# Nanobody mutations at the surface of a YdcH family protein

The target is a YdcH family protein from Psychrobacter, or possibly one domain of it. Its binding site is almost entirely helical and draws on two separate stretches of the chain.

Target sequence: MFHEHRDLISKLKSTDLYFQKMFDEHNKLDIEINKLENDVVKSVSREDEIDEMKRHKLALKEQIGRYLDEKSKDQ

The starting binder is a 117-residue nanobody (VHH): EVQLVESGGGLVQPGGSLRLSCAASGGISSFLIIGWFRQAPGKEREFVAAIGFVVGLEAYADSVKGRFTISADNSKNTAYLQMNSLKPEDTAVYYCAKGGSGGYSDWGQGTLVTVSS

This is the structural model for those sequences.
């Protein structure tokens, strides 16, 4: 999904601190969600927390995507 | 187009506090990002802090971390910059701007903050 914008993402992470924060938070959530979902106990006991993390990750992905789309089209 | 209006600037002693407001109106996107910048006389405009109204993440320049807090009130489409432990080096015109296009646009008029004894 972000693969086709690799060069733009690299540039924005170095020049736009808010973009850097969004991208790093998205990746951090991705790692943490996978860790929790692969734990037999925590995947059930922390289900509500995992769902909230997934909603947050999706919101970040959508905003990052809009950022990349707007920049690449130069509206 | 988004219209941004800054307020809350003034004169304050070192160590003091001020709260700036950035009220947004007009063509507000559901992906609104508001950033604060400042410019001292003879200096380049520099980033201070930013917040996304949807994602809620906050970003701060290193020079203000731990002293400034950015927040947003979605019901009022307003971003706030709480500035604590102010230093003479914080003296500048503070501007807010709309982010989210790989840069910032729709700049407000600016509000002057003077930190002096």
């Amino acid at each position: 999904m972000f693969h086709e914008h690799r060069d733009l993402i690299s540039k924005l992470k170095s020049t736009d601190l808010y973009f850097q924060k969004m991208f790093d938070e998205h990746n951090k959530l991705d790692i943490e969600i996978n860790k929790l979902e692969n734990d037999v106990v925590k995947s059930v006991s922390r289900e509500d927390e995992i769902d909230e993390m997934k909603r947050h990750k999706l919101a970040l992905k959508e905003q990052i995507g809009r950022y990349l789309d707007e920049k690449s089209k130069d509206q | 187009e988004v219209q941004l209006v800054e307020s809350g600037g003034g004169l304050v002693q070192p160590g003091g506090s001020l709260r700036l407001s950035c009220a947004a109106s007009g063509g507000i996107s559901s992906f609104l990002i508001i950033g604060w910048f400042r410019q001292a006389p003879g200096k380049e405009r520099e980033f201070v802090a930013a917040i996304g109204f949807v994602v809620g993440l906050e970003a701060y320049a290193d020079s203000v971390k731990g002293r400034f807090t950015i927040s947003a009130d979605n019901s009022k489409n307003t971003a706030y910059l709480q500035m604590n432990s102010l230093k003479p080096e914080d003296t500048a015109v503070y501007y807010c701007a709309k982010g989210g296009s790989g840069g910032y646009s729709d700049w407000g008029q600016g509000t002057l903050v003077t930190v002096s004894s």

One stretch includes target L17, Y18, K21, M22 and E25; the other runs from target H56 to K71. Numbering is sequential along each chain rather than by an antibody scheme, and residues belong to the binder unless marked as the target's.

All structures and binding changes here are computational predictions, not experimental observations. Each variant is built from and compared with the template, meaning the best design so far.

## 1. F31N/I33L

In which direction, if any, does F31N/I33L move predicted binding?

Prediction: Sharply downward. In the template's CDR1, F31 rests against target E62, Q63 and R66, and I33 against target Y18, Q63 and Y67. Asparagine gives up the aromatic ring and leucine shifts the side chain's branch point. Either could spoil the fit, but the variant has no reliable pose to show how.

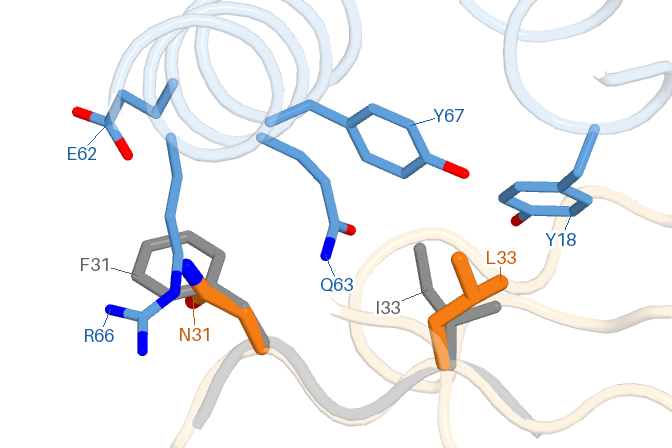
F31N/I33L is overlaid on the template's pose, with old side chains gray, new ones orange, and target Y18, E62, Q63, R66 and Y67 blue. Only one of the repeated predictions is pictured each time, with dashes for its possible hydrogen bonds; only those that persist from model to model count as bonds in the text.

## 2. S29W/A59I/G100Y

Is S29W/A59I/G100Y expected to be a poorer binder than the template?

Prediction: Yes, far poorer. Binder A59 sits against target L17 and Y18, while S29 grazes target R66 and G100 grazes target Y67 and E70. Each becomes much bulkier, so crowding is plausible, though the variant cannot be placed confidently and no single mutation can be blamed.

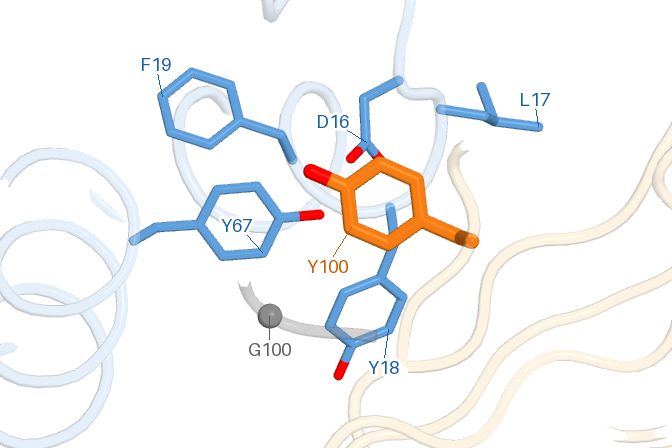
G100Y is overlaid on the template's pose near target D16, L17, Y18, F19 and Y67.

## 3. G52L

Does G52L weaken the modelled interaction?

Prediction: Yes, severely. The backbone of G52, in CDR2, hydrogen-bonds to target Y18, and with leucine no dependable pose emerges. Such a close approach probably leaves little room for a side chain. The starting design remains the template.

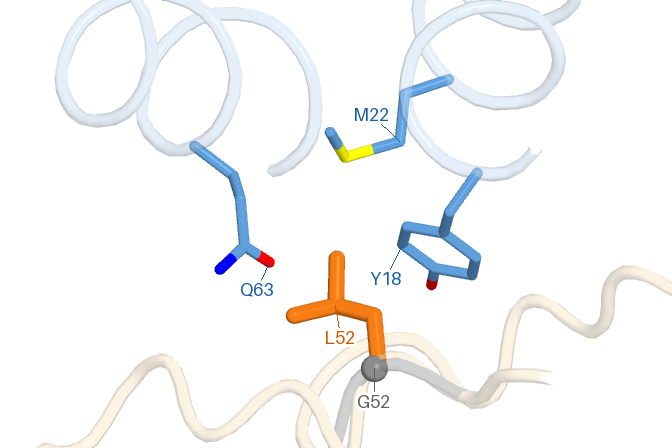
G52L is overlaid on the template's pose beside target Y18, M22 and Q63.

## 4. V55T

Is V55T predicted to bind more tightly or more loosely than the template?

Prediction: More tightly. Threonine has nearly valine's shape and keeps this CDR2 position against target A59, L60 and Q63. It adds a hydrogen bond to target Q63, which may explain the gain in this setting, although F31 loses its backbone bond to that residue. Binder A59 also trades target L17 for K21. V55T is carried forward.

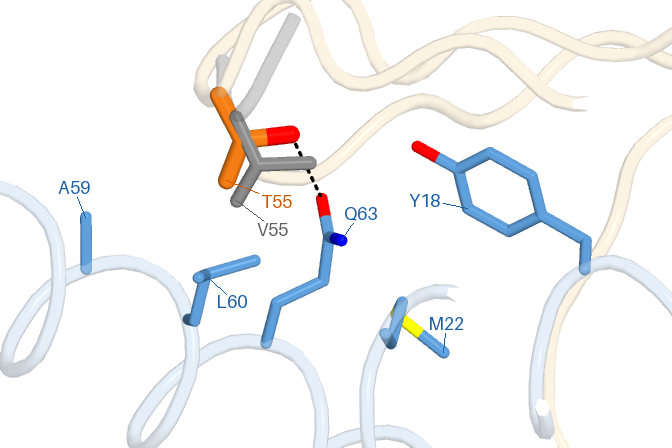
V55T is shown with target Y18, M22, A59, L60 and Q63.

## 5. F31Y/S101G

Does F31Y/S101G improve predicted affinity?

Prediction: Yes, it improves. Y31 keeps the ring's contacts with target E62, Q63 and R66. In CDR3, S101 hydrogen-bonds to the backbone of target E70 and touches target K71, whereas G101 bonds backbone to backbone with target Y67. Glycine's flexibility may help the loop settle, but neither mutation is tested alone. Both join the template.

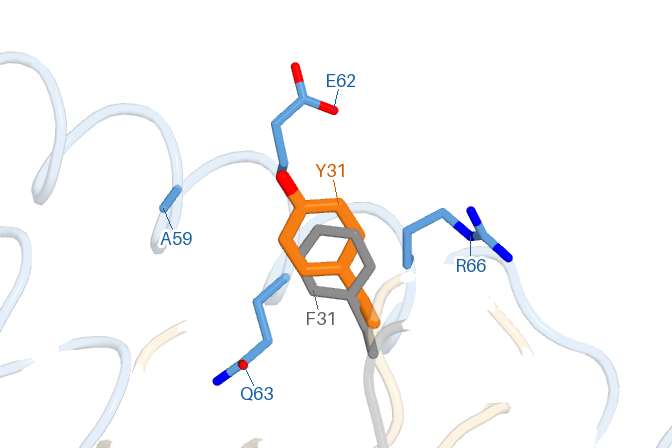
F31Y is shown with target A59, E62, Q63 and R66.

## 6. T55V/G100S

Which way, if at all, does computed binding shift with T55V/G100S?

Prediction: Neither way appreciably. V55 keeps threonine's packing but loses its hydrogen bond to target Q63, which Y31's backbone now engages. Where G100 only brushes target Y67, S100 makes a backbone hydrogen bond to it and leans on target E70, while G102 loses its bond to target Y67. Gains and losses may cancel, and the template is unchanged.

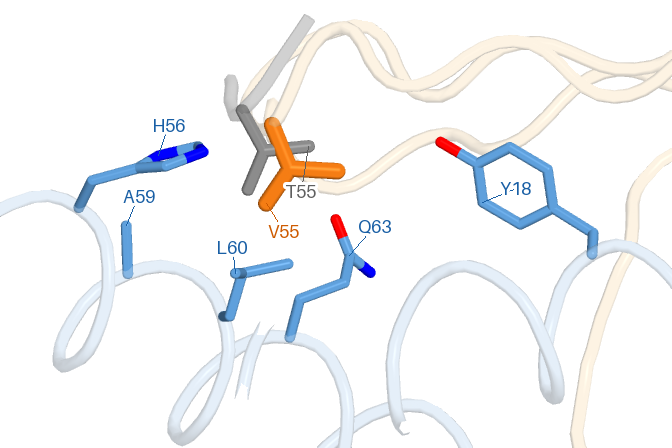
T55V is shown with target Y18, H56, A59, L60 and Q63.

## 7. L57V

Is L57V modelled as a poorer binder than the template?

Prediction: Yes, much poorer. L57, in CDR2, spans target Y18, K21, M22, E25 and L60. The shorter valine no longer reaches target L60, though the backbone bond to target Y18 survives. Farther off, G101 and G102 lose their backbone bonds to target Y67, and Y31 gains one to target Q63. The cost may reflect how this particular template reseats, more than any single contact.

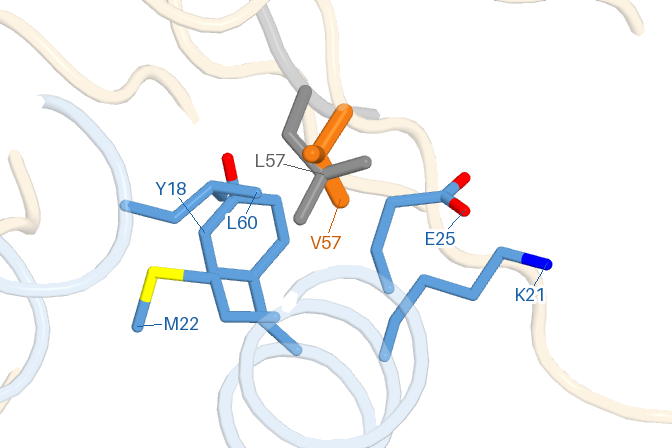
L57V is shown with target Y18, K21, M22, E25 and L60.

## 8. G52S/L57V

Does G52S/L57V weaken the predicted interaction?

Prediction: Yes, greatly. In the template, both positions hold target Y18 through backbone hydrogen bonds; the variant's placement is uncertain. Even serine may be too large at 52, but L57V is already costly alone, so serine's share is unknown.

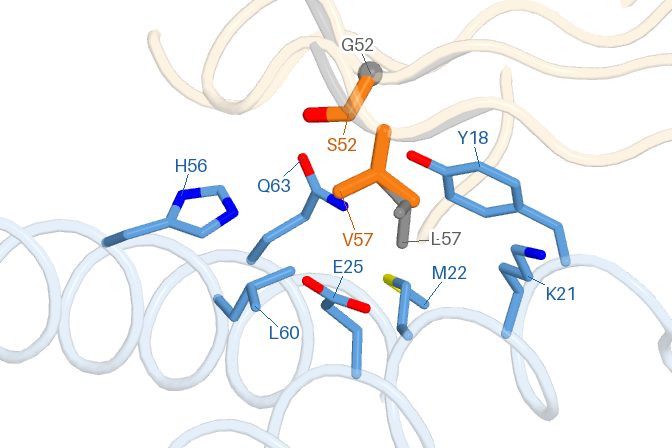
G52S/L57V is overlaid on the template's pose near target Y18, K21, M22, E25 and L60.

## 9. L57V/G100S

Should L57V/G100S be expected to bind more tightly or more loosely than the template?

Prediction: Far more loosely. The variant shortens a well-packed CDR2 side chain and adds a hydroxyl group near target Y67. No trustworthy pose reveals its contacts, but G100S evidently does not make up for L57V.

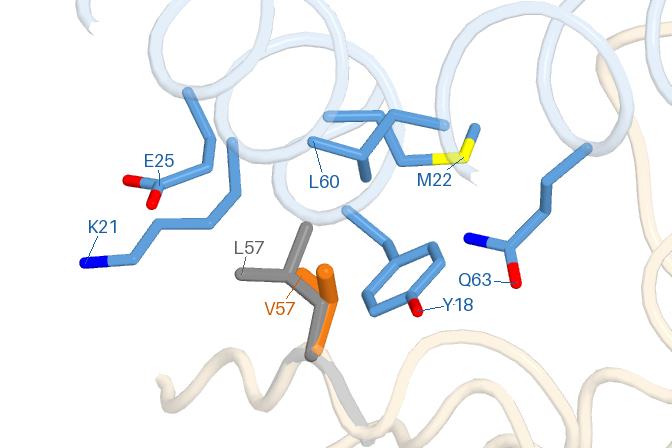
L57V is overlaid on the template's pose among target Y18, K21, M22, E25, L60 and Q63.

## 10. T55V

Does T55V raise the computed affinity?

Prediction: No, it drops steeply. Valine still meets target A59 and L60 but loses both packing and hydrogen bonding with target Q63. Y31's new backbone bond to that glutamine, and binder A59's contact with target L17, apparently do not compensate. Comparison with variant 6 suggests that G100S offsets the loss there, so valine's cost depends on the rest of the binder.

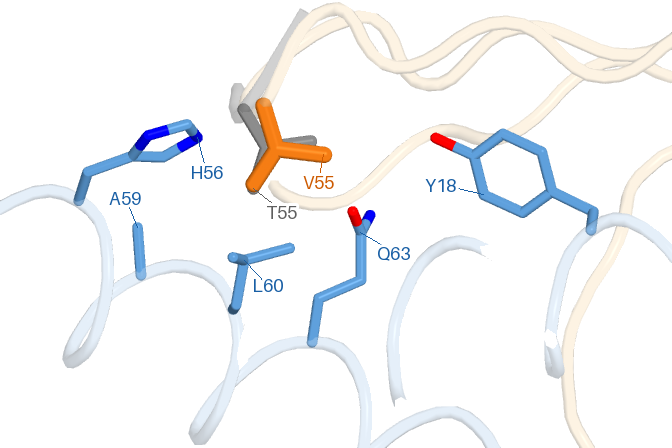
T55V is shown beside target Y18, H56, A59, L60 and Q63.

## 11. I33L/Y104F

For I33L/Y104F, what is the direction of any predicted change in binding?

Prediction: Strongly downward. I33 bridges target Y18, Q63 and Y67, while Y104 in CDR3 only skims target D16, Y18 and Y67. Like variant 1, this one lacks a reliable pose, hinting that isoleucine's shape matters at 33. Removing the hydroxyl at 104 could also contribute.

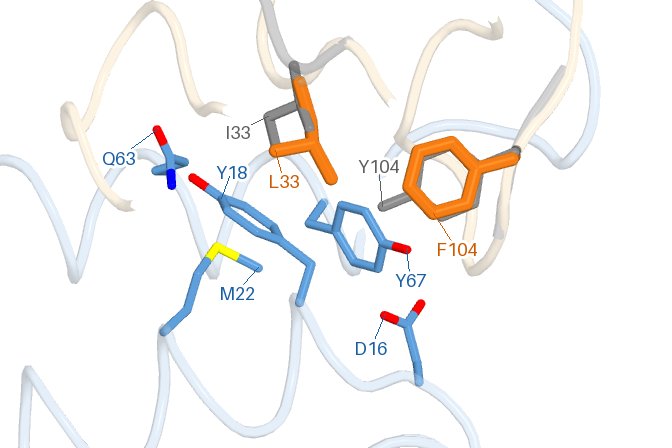
I33L/Y104F is overlaid on the template's pose with target D16, Y18, M22, Q63 and Y67.

## 12. Y104M

Is Y104M predicted to be a poorer binder than the template?

Prediction: Yes, poorer. Tyrosine lightly touches target D16, Y18 and Y67, whereas methionine makes no lasting contact. G101 and G102 lose their backbone bonds to target Y67, although G100 gains one. The ring may support the shape of CDR3 better than a flexible chain does.

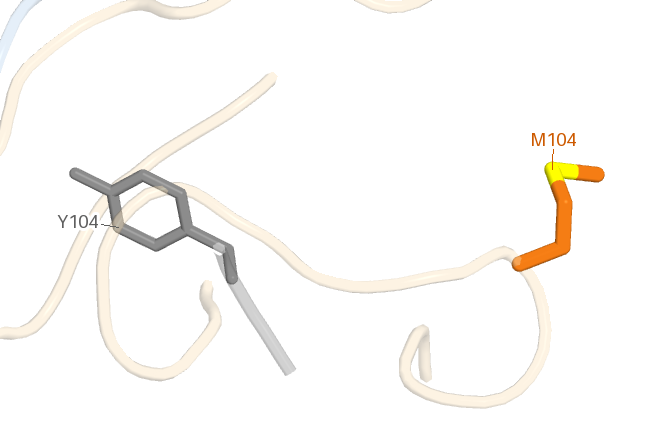
Y104M is shown with the template laid onto the variant's pose and no target residue near enough to draw.

## 13. G103I

Does G103I weaken the computed interaction?

Prediction: Yes, by a wide margin. The backbone of G103 hydrogen-bonds to target Y67. Isoleucine loses that bond and merely brushes target D74, and neighbouring G102 also lets go of target Y67. A bulky, β-branched residue probably cannot follow the turn that glycine allows in CDR3.

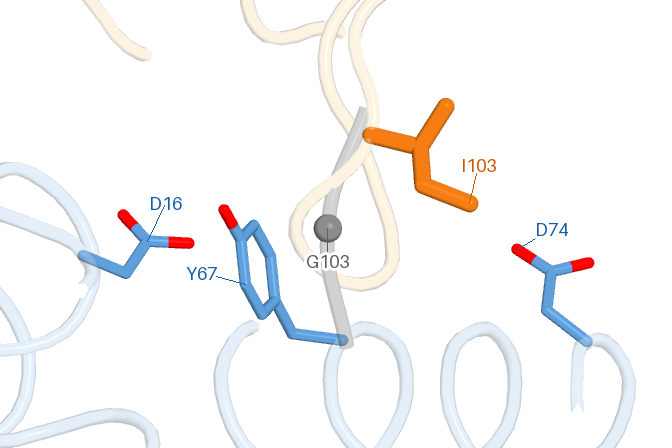
G103I is shown with target D16, Y67 and D74.

## 14. G52S/V54L/L57V

Is G52S/V54L/L57V modelled to bind more tightly or more loosely than the template?

Prediction: Much more loosely. In the template's CDR2, V54 has no persistent target contact, while G52 and L57 both engage target Y18. As in variant 8, no convincing pose emerges, so a longer side chain at 54 does not rescue G52S/L57V. Crowding at 52 remains a plausible cause.

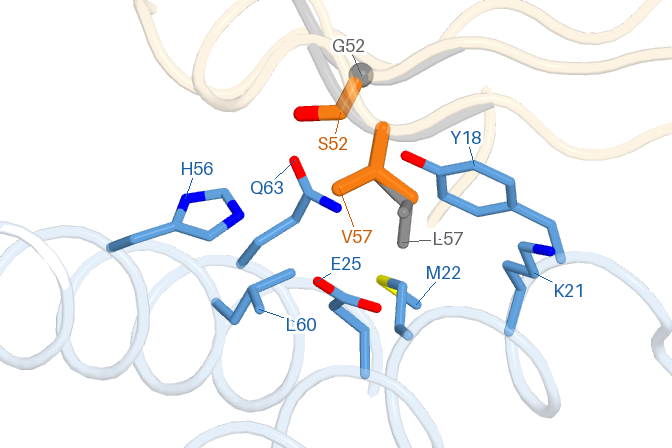
G52S and L57V are overlaid on the template's pose near target Y18, M22, H56, L60 and Q63.

## 15. G52Y/G101N

Does G52Y/G101N improve the expected affinity?

Prediction: No, it falls sharply. Both glycines work through their backbones, G52 bonding to target Y18 and G101 to target Y67. The variant cannot be positioned with confidence. A large ring at 52 fits the crowding inferred for G52L, though asparagine could also disturb CDR3.

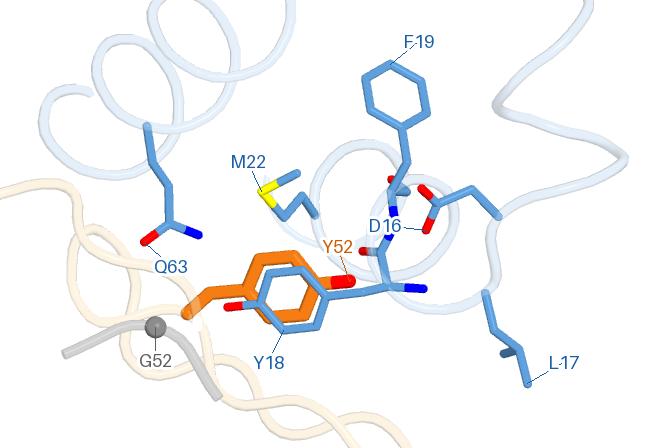
G52Y is overlaid on the template's pose among target L17, Y18, F19, M22 and Q63.

## 16. T55L/G100L

In which direction, if any, does T55L/G100L take modelled binding?

Prediction: Far downward. L55 touches target A59 and L60 but gives up target Q63, while L100 rests on target E70 instead of grazing Y67. The losses spread: Y31 leaves target E62, I33 leaves target Q63, and L57 loses its backbone bond to target Y18. One or both leucines may wedge the binder out of position.

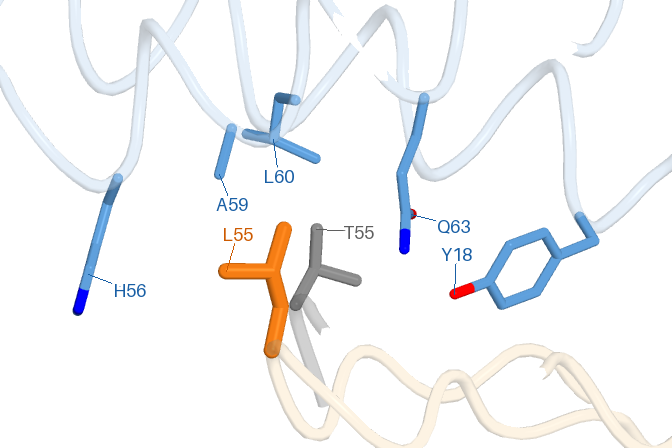
T55L is shown with target Y18, H56, A59, L60 and Q63.

## 17. Y31D/L57V

Is Y31D/L57V computed to be a poorer binder than the template?

Prediction: Yes, far poorer. D31 forms a salt bridge with target R66 and a backbone bond to target Q63, but loses the ring's packing against target E62 and Q63. V57 keeps leucine's contacts here, including target L60, while G101 and G102 lose their bonds to target Y67. The charge pair does not rescue L57V, and aspartate's own effect is unresolved.

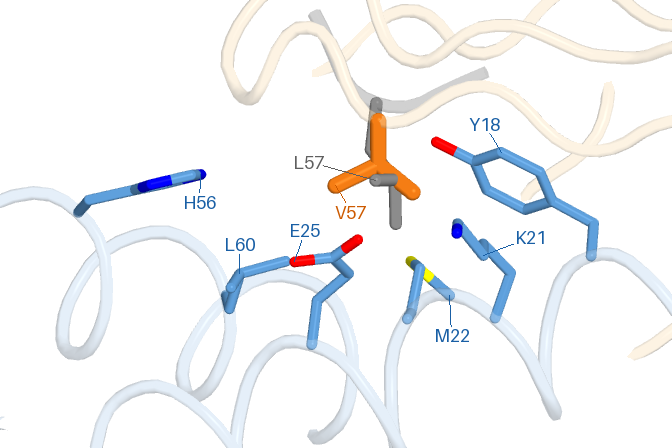
L57V is shown with target Y18, K21, M22, E25, H56 and L60.

## 18. V54L/T55V/L57V

Does V54L/T55V/L57V weaken the predicted interaction?

Prediction: No, the interaction tightens. L54 reaches target A59, where V54 makes no stable contact. V55 lies against target A59, L60 and Q63, exchanging threonine's hydrogen bond for a backbone bond to target H56. V57 keeps its bond to target Y18 but loses target L60.

Elsewhere, Y31 gains a backbone bond to target Q63 and binder A59 meets target L17. Against this, G101 and G102 lose their bonds to target Y67, and framework K65 nears the like-charged target K21. Since T55V and L57V are each very costly alone, the three mutations probably reseat CDR2 together. All are carried forward.

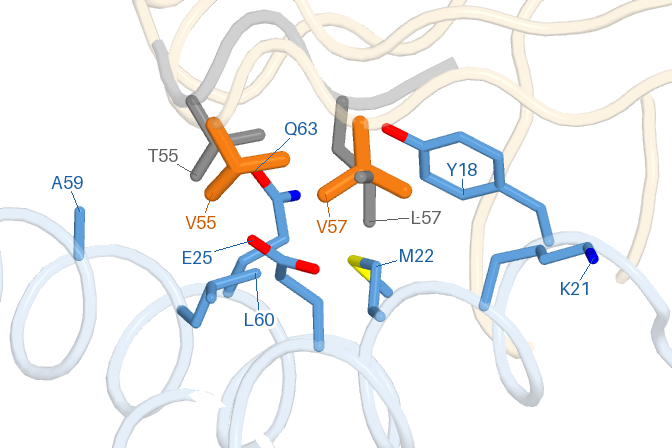
T55V and L57V are shown with target Y18, K21, M22, E25, A59, L60 and Q63.

## The resulting design

Variant 18 is the best overall, with a confidently modelled interface and far better predicted binding than the start. It differs from the start by F31Y/V54L/L57V/S101G, position 55 having returned to valine.

Final sequence: EVQLVESGGGLVQPGGSLRLSCAASGGISSYLIIGWFRQAPGKEREFVAAIGFLVGVEAYADSVKGRFTISADNSKNTAYLQMNSLKPEDTAVYYCAKGGGGGYSDWGQGTLVTVSS

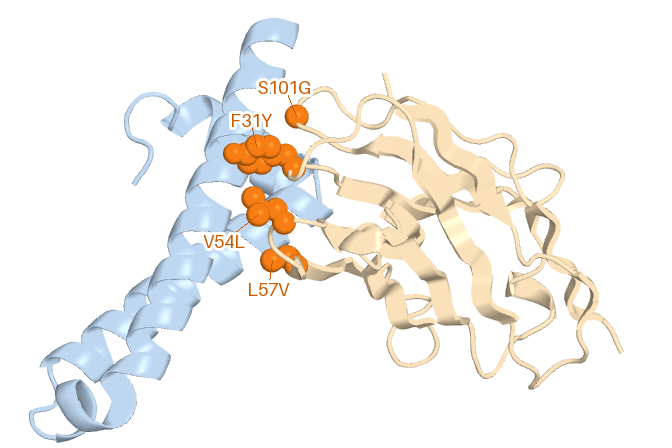
The whole final complex shows the target in pale blue, the binder in pale orange, and side chains that differ from the start as orange spheres.

## What this target wants from a binder

The predictions favor close nonpolar packing and backbone hydrogen bonds around target Y18 and Q63. Binder I33, A50, G52, V57 and A59 surround target Y18, while framework F47 covers target L17. Glycine is preferred at 52, where every variant with a side chain fares badly. An aromatic ring at 31, lying over target Q63 and R66, isoleucine at 33 and a small residue at 59 also appear favored, though that evidence comes from combined mutations.

Positions 54, 55 and 57 are best chosen as a set. With V54 and L57, the predictions favor threonine at 55, hydrogen-bonded to target Q63. They favor the nonpolar trio L54, V55 and V57 still more.

In CDR3, they favor a flexible, glycine-rich stretch beside target Y67 and E70, followed by tyrosine rather than methionine at 104. They argue against bulk at 52 and 103, and less certainly at 55 and 100. They also argue against introducing T55V or L57V alone, since each valine depends on the mutations that accompany it.